# Covering an exposed sheet: a minibinder for an Arthrobacter PKD domain

The target, a PKD domain-containing protein from Arthrobacter, poses a problem of mixed chemistry. Its site is built largely from β-strands, with aromatic and aliphatic side chains lying beside polar groups and exposed backbone. A binder has to cover the greasy surface while compensating any polar group that it strips of water.

Target sequence: MQPSPHTLRGAETNFYVEATEQAFTVDMLGQSVSIVARPVQYTWNYGDGTSLGPQTAAGAPLPQERWGEKTATSHVYTETGDFSVVLTTHFQGTYSVNGGPPLPIPGQGQFGSPPQTVSVWRSITRNYADDCLRNPQGQGCPGVVAPAP

The starting design is a 70-residue minibinder with an N-terminal loop and two helices.

Starting sequence: MSAKKNNEKDPDMSDEEMQKIGALQLLLIATDVIGADDSEEEKREREKFKERIRRENRELKERYRRKRAQ

Predicted starting complex, target first:
């Protein structure tokens, strides 16, 4: 996700995954079984009661100068706080036996990622310069998440 | 801030490795289709294979969960 692990309330936070095809062969009861598996759909649970999907876009990372742009898989948080984000990836595939023709595997595989925390902050331009010397953990102090561009 | 050294001894997991978890589920489904006409002995052997794959899948999920806990 971009930015990570901190973002601003009201900003577009870009979520993405690199989609890859998996191909492998196993020996099962004396048969050579080849599997080709492909991610085909994605479901994002953004942890704030909203979700996206199932849908086909995996997303992609943006160069930093484009952070804050809306993407197919970006999300805007409307409240500050910590949210647990989960991606579920859905897979389809084929199998072949002993070098035979590939046949479709009925159904889908799926994997829900472990939750990742995103911390959502509000943008503050000032009101805290004196307080950073007394409370360096205050919002807007050095080391606190900066606004997205 | 510099990158932190974490305590994890497991290899870094890429999105490709995490996606193998879904692919192993597809293997389990394919195993049932291939074995539709199994004898009772073949059913027992196929179930042993499936349990090994389920164990491998649980181990991948646990490694990924531990990496997240860092």
């Amino acid at each position: 996700m971009q930015p990570s692990p901190h973002t601003l309330r009201g900003a577009e936070t870009n979520f993405y995954v690199e989609a890859t095809e998996q191909a492998f062969t196993v020996d099962m009861l004396g048969q050579s079984v080849s599997i080709v598996a492909r991610p085909v759909q994605y479901t994002w649970n953004y942890g704030d009661g909203t979700s996206l999907g199932p849908q086909t876009a995996a997303g992609a990372p943006l160069p930093q100068e484009r952070w804050g742009e809306k993407t197919a898989t970006s999300h805007v948080y409307t409240e500050t706080g910590d949210f647990s984000v989960v991606l579920t990836t859905h897979f389809q595939g084929t199998y072949s036996v002993n070098g035979g023709p590939p046949l479709p595997i009925p159904g889908q595989g799926q994997f829900g990622s472990p939750p990742q925390t995103v911390s959502v902050w509000r943008s503050i331009t000032r009101n805290y310069a004196d307080d950073c010397l007394r409370n360096p953990q205050g919002q807007g102090c050095p080391g606190v998440v900066a606004p997205a561009p | 801030m510099s990158a932190k050294k974490n305590n994890e001894k497991d290899p870094d997991m890429s999105d490709e490795e995490m996606q193998k978890i879904g692919a192993l589920q597809l293997l389990l489904i394919a195993t049932d289709v291939i074995g539709a006409d199994d004898s009772e002995e073949e059913k027992r052997e196929r179930e042993k294979f499936k349990e090994r794959i389920r164990r491998e899948n649980r181990e991948l999920k646990e490694r990924y969960r531990r990496k997240r806990a860092q």

All structures and outcomes here come from computation, not from measurement. In the starting model, the binder's helix 1 lies across target Phe24, Phe91, Tyr95 and Ile105, while helix 2 reaches target Leu29, Phe111 and Pro114. Each variant is made from the baseline, the best design so far. Residues belong to the binder unless marked as the target's.

## 1. Q25N+I29L

With Q25N+I29L, affinity for the target is predicted to decrease. In helix 1, the shorter Asn25 keeps the hydrogen bond to the backbone of target Gln110 but stops touching target Gly109. Leu29 stays on target Ile105 while trading target Pro106 for Gly107 and Gln108. Either change in shape could loosen the fit, and neither is kept.

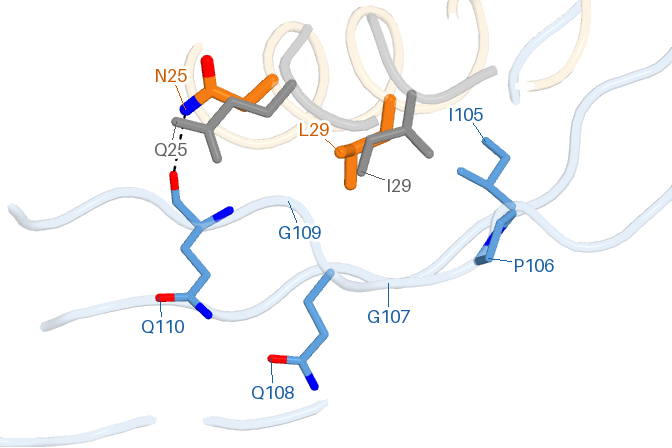
Q25N and I29L near target Ile105 through Gln110, with old side chains gray, new ones orange and target residues blue. These views use one predicted model apiece and draw its polar contacts as dashes; the description keeps to bonds found in a majority of the models.

## 2. A30T+I34N+E42L

In our computational screen, A30T+I34N+E42L is predicted to weaken binding greatly. The variant cannot be placed reliably. In the baseline, Ala30 sits against target Tyr95 and Ile105, Ile34 meets target Met28, Val33, Tyr95 and Val97, and Glu42 grazes target Leu29. Threonine may crowd its site, and asparagine would put an amide in a nonpolar patch. The baseline stands.

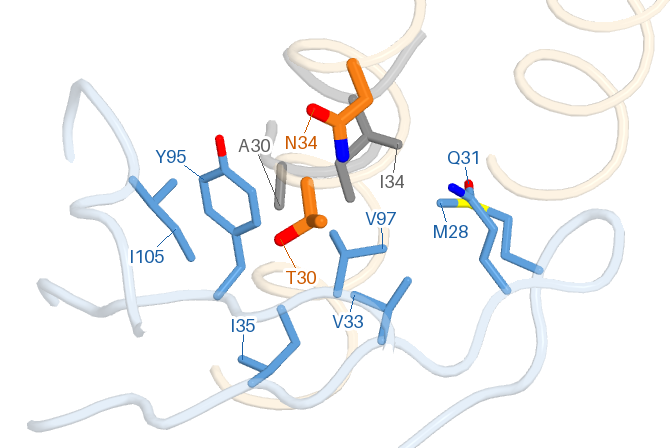
A30T and I34N laid onto the baseline pose, near target Met28, Val33, Tyr95, Val97 and Ile105.

## 3. L27I+R46Y+Y64H

As I read the prediction, L27I+R46Y+Y64H is a large loss for binding. No dependable pose emerges. All three positions ordinarily touch the target: Leu27 at its Phe24, Val26 and Ile35, Arg46 at its Leu29, and Tyr64 at its Phe111, Ser113 and Pro114. Isoleucine branches nearer the backbone and may fit the sheet poorly, but the blame cannot be divided. All three are dropped.

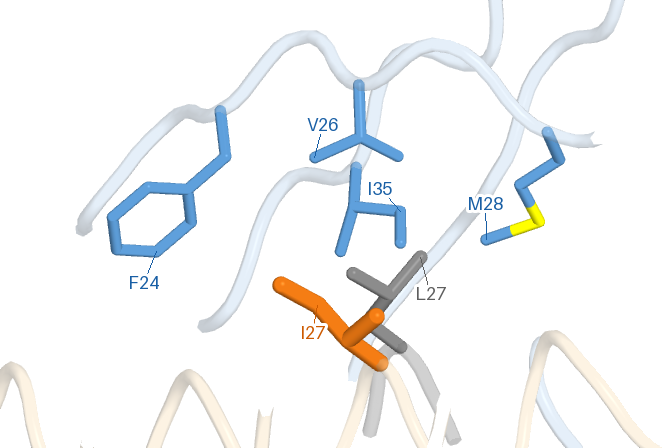
L27I beside target Phe24, Val26, Met28 and Ile35.

## 4. G22D+Y64F

Bearing G22D+Y64F, the binder is expected to bind far less strongly. Its position on the target is uncertain. Gly22 in helix 1 lies just within reach of target Phe91 and Gly109, so aspartate plausibly forces a charge into a tight space. Phe64 loses only a hydroxyl, though its effect is not isolated. Neither is retained.

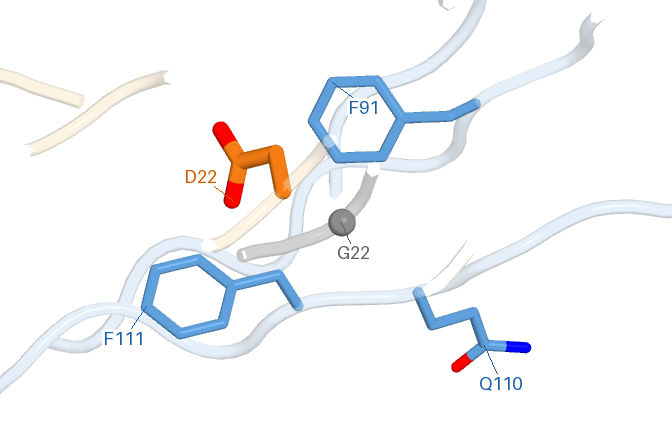
G22D beside target Phe91, Gln110 and Phe111.

## 5. E16M+A23R

Between the baseline and E16M+A23R, the better predicted binder is the baseline. Arg23 turns alanine's glancing contacts into packing against target Gln22 and Phe24, with a hydrogen bond to the former, while Met16 finds no lasting partner. Nearby, Gln19 gains a bond to target Gln22 but loses target Phe91 and the backbone of target Thr20. The long arginine may gain its contacts at a neighbor's expense.

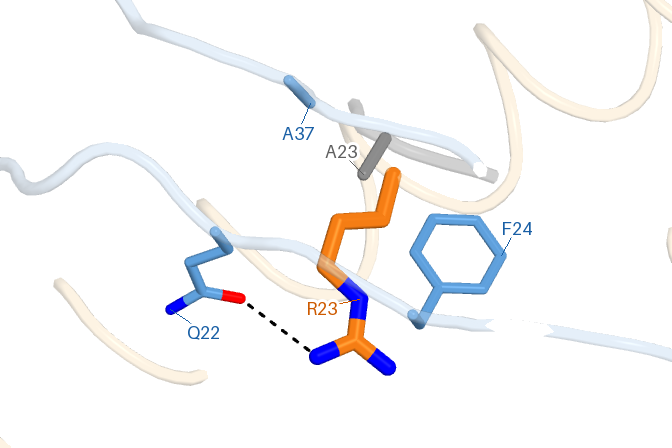
A23R beside target Gln22, Phe24 and Ala37.

## 6. L24E+V33W+R68M

With L24E+V33W+R68M, predicted affinity falls sharply. Glu24 brings a charge to the edge of target Phe24, and Trp33 keeps target Pro106 but loses valine's contact with target Tyr95. In helix 2, Met68 still touches target Pro114 but cannot make arginine's hydrogen bond to the backbone of target Pro115. Asp15 also releases target Val17 and Glu18. Any of these could contribute, and the baseline stays.

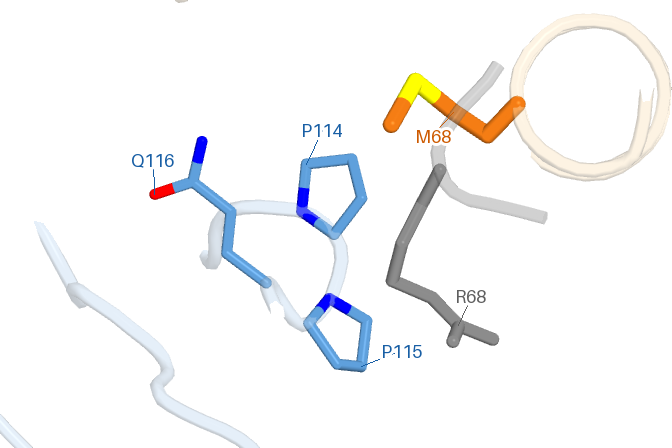
R68M beside target Pro114, Pro115 and Gln116.

## 7. D10Q+M13F

In the screen, D10Q+M13F is predicted to strengthen binding. Neither original loop residue holds the target steadily, and nor does Gln10. Phe13, however, reaches target Phe15, Trp44, Val85, Leu87 and Gln116, a mostly hydrophobic group suited to an aromatic ring, making it the likelier contributor. Asp12 and Ser14 gain hydrogen bonds to the target backbone at Met1 and Glu18, respectively, while Asp15 loses its contacts. This variant becomes the baseline.

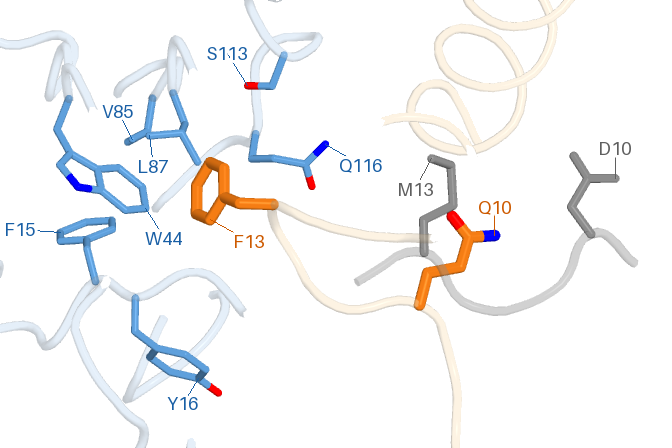
D10Q and M13F, with the old binder laid onto the new pose, near target Phe15, Trp44, Val85, Leu87 and Gln116.

## 8. N7K+M18L+Q19S

The way I see it, N7K+M18L+Q19S is a predicted gain for binding. Early in helix 1, Leu18 keeps methionine's contact with target Phe111 and adds target Ala19 and Phe91. Ser19 stays against target Gln22, and its hydrogen bond moves from the backbone of target Glu18 to that of Thr20. Lys7 has no regular partner.

Asp15 recovers target Val17 and Glu18, although Asp12 loses its bond and Phe13 leaves target Trp44 and Val85. Broader nonpolar coverage beside a compact polar residue may explain the gain. All three replacements join the baseline.

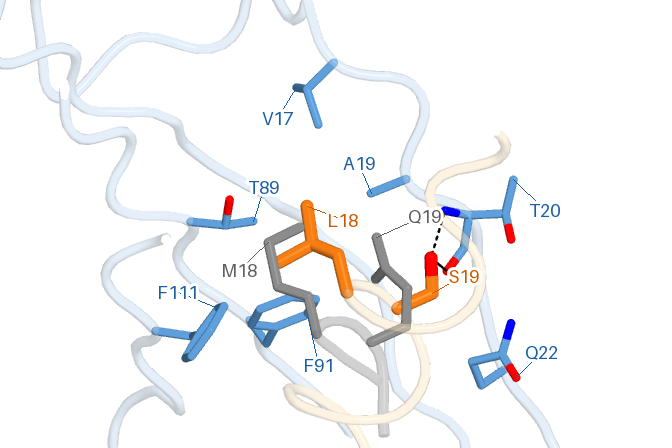
M18L and Q19S near target Ala19, Thr20, Gln22, Phe91 and Phe111.

## 9. E8P+Q25I+R58E

Carrying E8P+Q25I+R58E, the binder is predicted to bind much more weakly. No trustworthy pose is available. Glu8 and Arg58 have no persistent target contacts in the baseline, whereas Gln25 hydrogen-bonds to the backbone of target Gln110. Isoleucine's side chain cannot do so, which makes Q25I my main suspect. The variant is set aside.

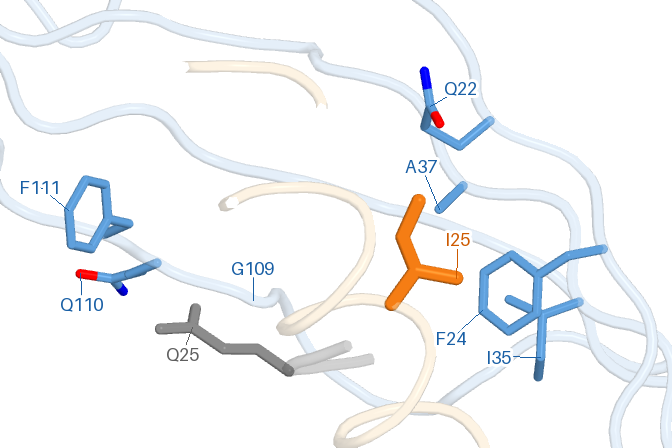
Q25I laid onto the baseline pose, with target Phe24, Gly109, Gln110 and Phe111.

## 10. D12Y+T31I

Of the baseline and D12Y+T31I, the baseline is computed to bind better. Tyr12 gives the loop a new contact with target Tyr16, and Ile31 touches target Met28 as threonine does. The binder shifts, with Gln10 reaching target Asn14 and Leu62 while Asp15 loses target Val17 and its bond to target Glu18. The added contacts apparently do not repay the rearrangement.

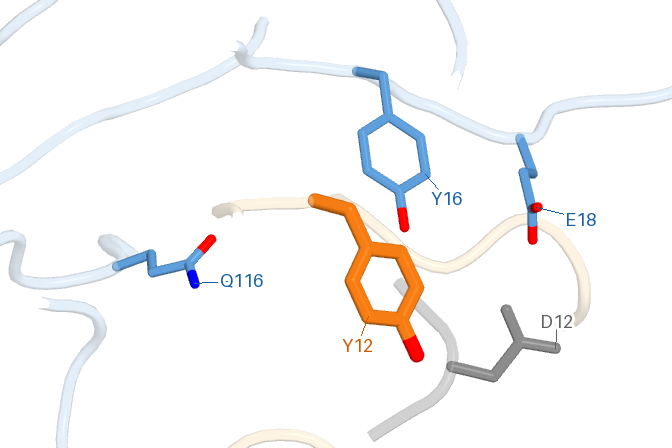
D12Y, with the old binder laid onto the new pose, near target Tyr16, Glu18 and Gln116.

## 11. S19Y+R46L

With S19Y+R46L, affinity is expected to drop steeply. Tyr19 spreads over target Ala19, Thr20, Gln22, Thr89 and Phe91 but gives up serine's bond to the target backbone. Leu46 keeps target Leu29 and adds target Met28. Phe13 also gains packing, while Asp15 detaches. Lost hydrogen bonds may outweigh the extra nonpolar contact, and the baseline is unchanged.

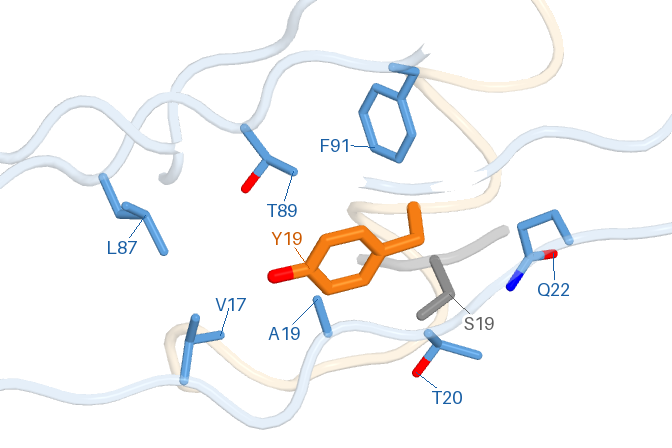
S19Y among target Ala19, Thr20, Gln22, Thr89 and Phe91.

## 12. M1V+E8P+D15S

In our screen, M1V+E8P+D15S is predicted to leave binding about the same. Within the loop, Val1 remains unengaged, Pro8 finds target Trp67, and Ser15 only brushes target Glu18, without aspartate's hydrogen bond. As the pose moves, Gln10 gains target Asn14, Tyr16 and Pro61, and Arg68 loses its bond to target Gln116. Asp15 thus seems dispensable here, perhaps because other contacts compensate. Nothing is carried forward.

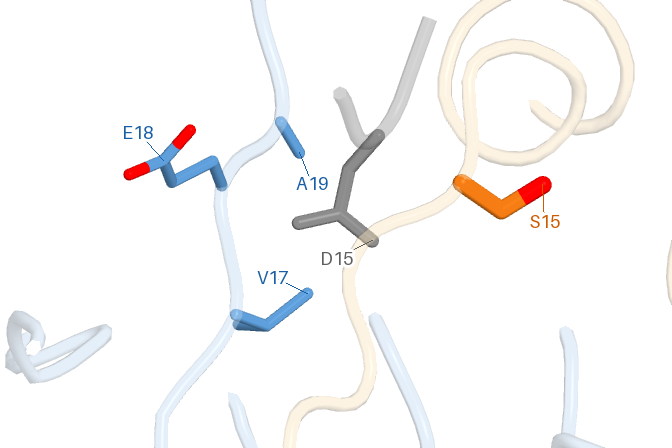
D15S beside target Val17, Glu18 and Ala19.

## 13. A30S+F49Y+R65E

I read A30S+F49Y+R65E as a large predicted loss for binding. The model settles on no clear arrangement. Each original residue meets largely nonpolar surface: Ala30 at target Tyr95 and Ile105, Phe49 at target Val26 and Met28, and Arg65 at target Pro114. New hydroxyls and a carboxylate may be costly to desolvate there. The baseline holds.

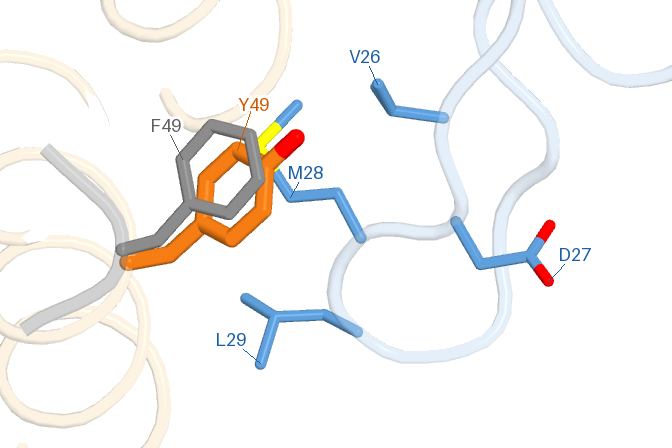
F49Y beside target Val26, Asp27, Met28 and Leu29.

## 14. S19H+A23F

Bearing S19H+A23F, the binder is modelled as binding far less strongly. Its placement is unresolved. Ser19 and Ala23 sit a helical turn apart, both against target Gln22, with Ala23 also touching target Phe24. Two rings in place of small side chains may hold helix 1 off the sheet. Both are discarded.

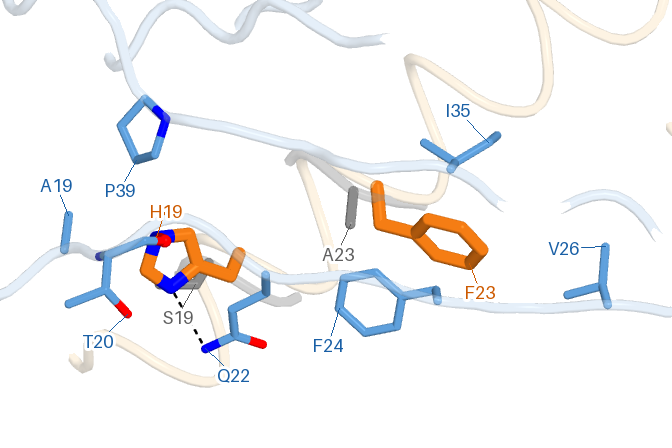
S19H and A23F near target Ala19, Thr20, Gln22 and Phe24.

## 15. D15S+Q25I+E45K

Between the baseline and D15S+Q25I+E45K, the better predicted binder is the baseline, by far. The variant lacks a credible pose. Since D15S is tolerated in variant 12, suspicion falls again on Ile25 and its inability to bond to target Gln110. The charge reversal at position 45, beside target Leu29, cannot be excluded.

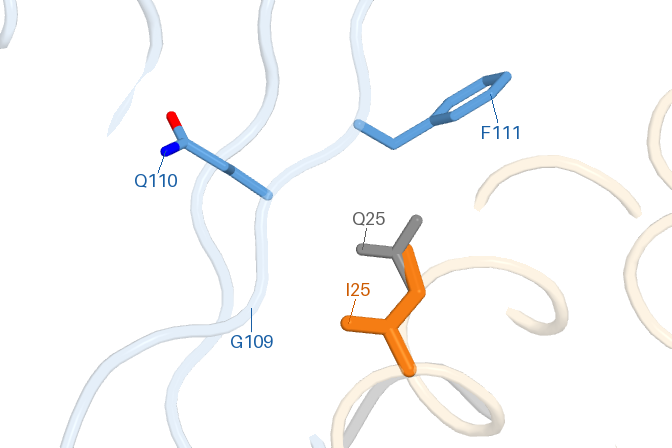
Q25I beside target Gly109, Gln110 and Phe111.

## 16. D15S+S19F

With D15S+S19F, affinity is predicted to decline. Ser15 disengages, and Phe19 covers target Val17, Glu18, Ala19 and Gln22 without serine's bond to target Thr20. Phe13 gains packing, but Leu18 loses target Ala19 and Phe91, and Gln25 loses its bond to target Gln110. A ring at position 19 again seems to disturb its neighbors, so the baseline remains.

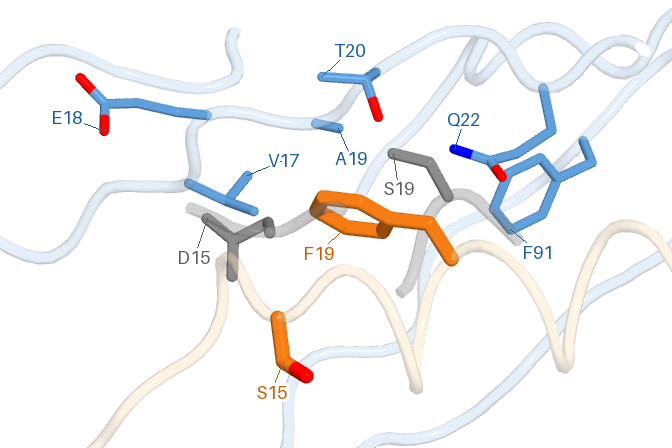
D15S and S19F near target Val17 through Thr20, Gln22 and Phe91.

## 17. E42G+R46E+K61L

In the screen, E42G+R46E+K61L is predicted to weaken binding severely. Along helix 2, Gly42 loses target Leu29, Glu46 only skims it, and Leu61 lacks lysine's contact with target Phe111. The long original side chains probably supply packing, and glycine may also destabilize the helix. The binder moves, with Glu16 bonding to target Thr20 and Gln22 while Leu18 and Gln25 lose contacts. None of these replacements is kept.

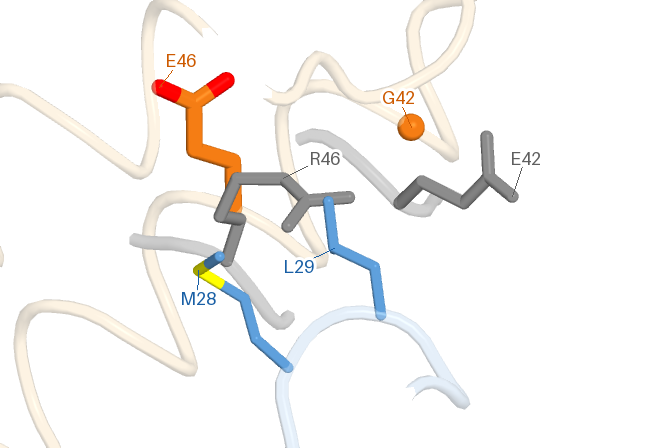
E42G and R46E beside target Met28 and Leu29.

## What this target asks of a binder

The best design is variant 8, which carries N7K+D10Q+M13F+M18L+Q19S. It is predicted to bind far better than the start, and its interface is modelled with confidence.

Final sequence: MSAKKNKEKQPDFSDEELSKIGALQLLLIATDVIGADDSEEEKREREKFKERIRRENRELKERYRRKRAQ

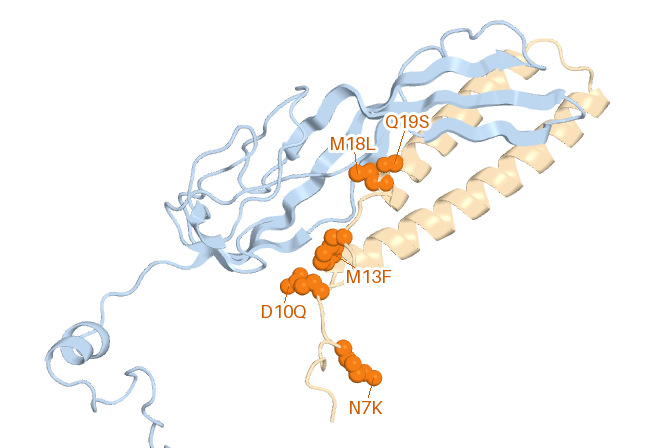
The final complex, with the target pale blue, the binder pale orange and side chains that differ from the start as orange spheres.

The predictions favor a nonpolar face on helix 1: Leu18 and Ile21 at target Phe111, Leu26 at target Phe91, Leu27 at target Phe24, and Ile29, Ala30, Val33 and Ile34 around target Tyr95 and Ile105. Helix 2 supports it with Phe49 on target Val26 and Met28, Tyr64 on target Phe111 and Pro114, and long side chains around target Leu29.

They also favor small residues at positions 19, 22, 23 and 30, and hydrogen bonds to the target backbone from Ser19 and Gln25. The loop is less settled. Phe13 arrives with a gain but is not among the final design's steady contacts, and Asp15 can be replaced in at least one setting.

The changes to avoid appear to be rings at position 19, bulk at 22 or 23, isoleucine at 25, and added polarity at 30, 34 or 49. Every variant combines replacements, so these preferences remain inferences. Extra contacts alone are a poor guide, since several variants add them while disturbing existing ones and are predicted to bind less well.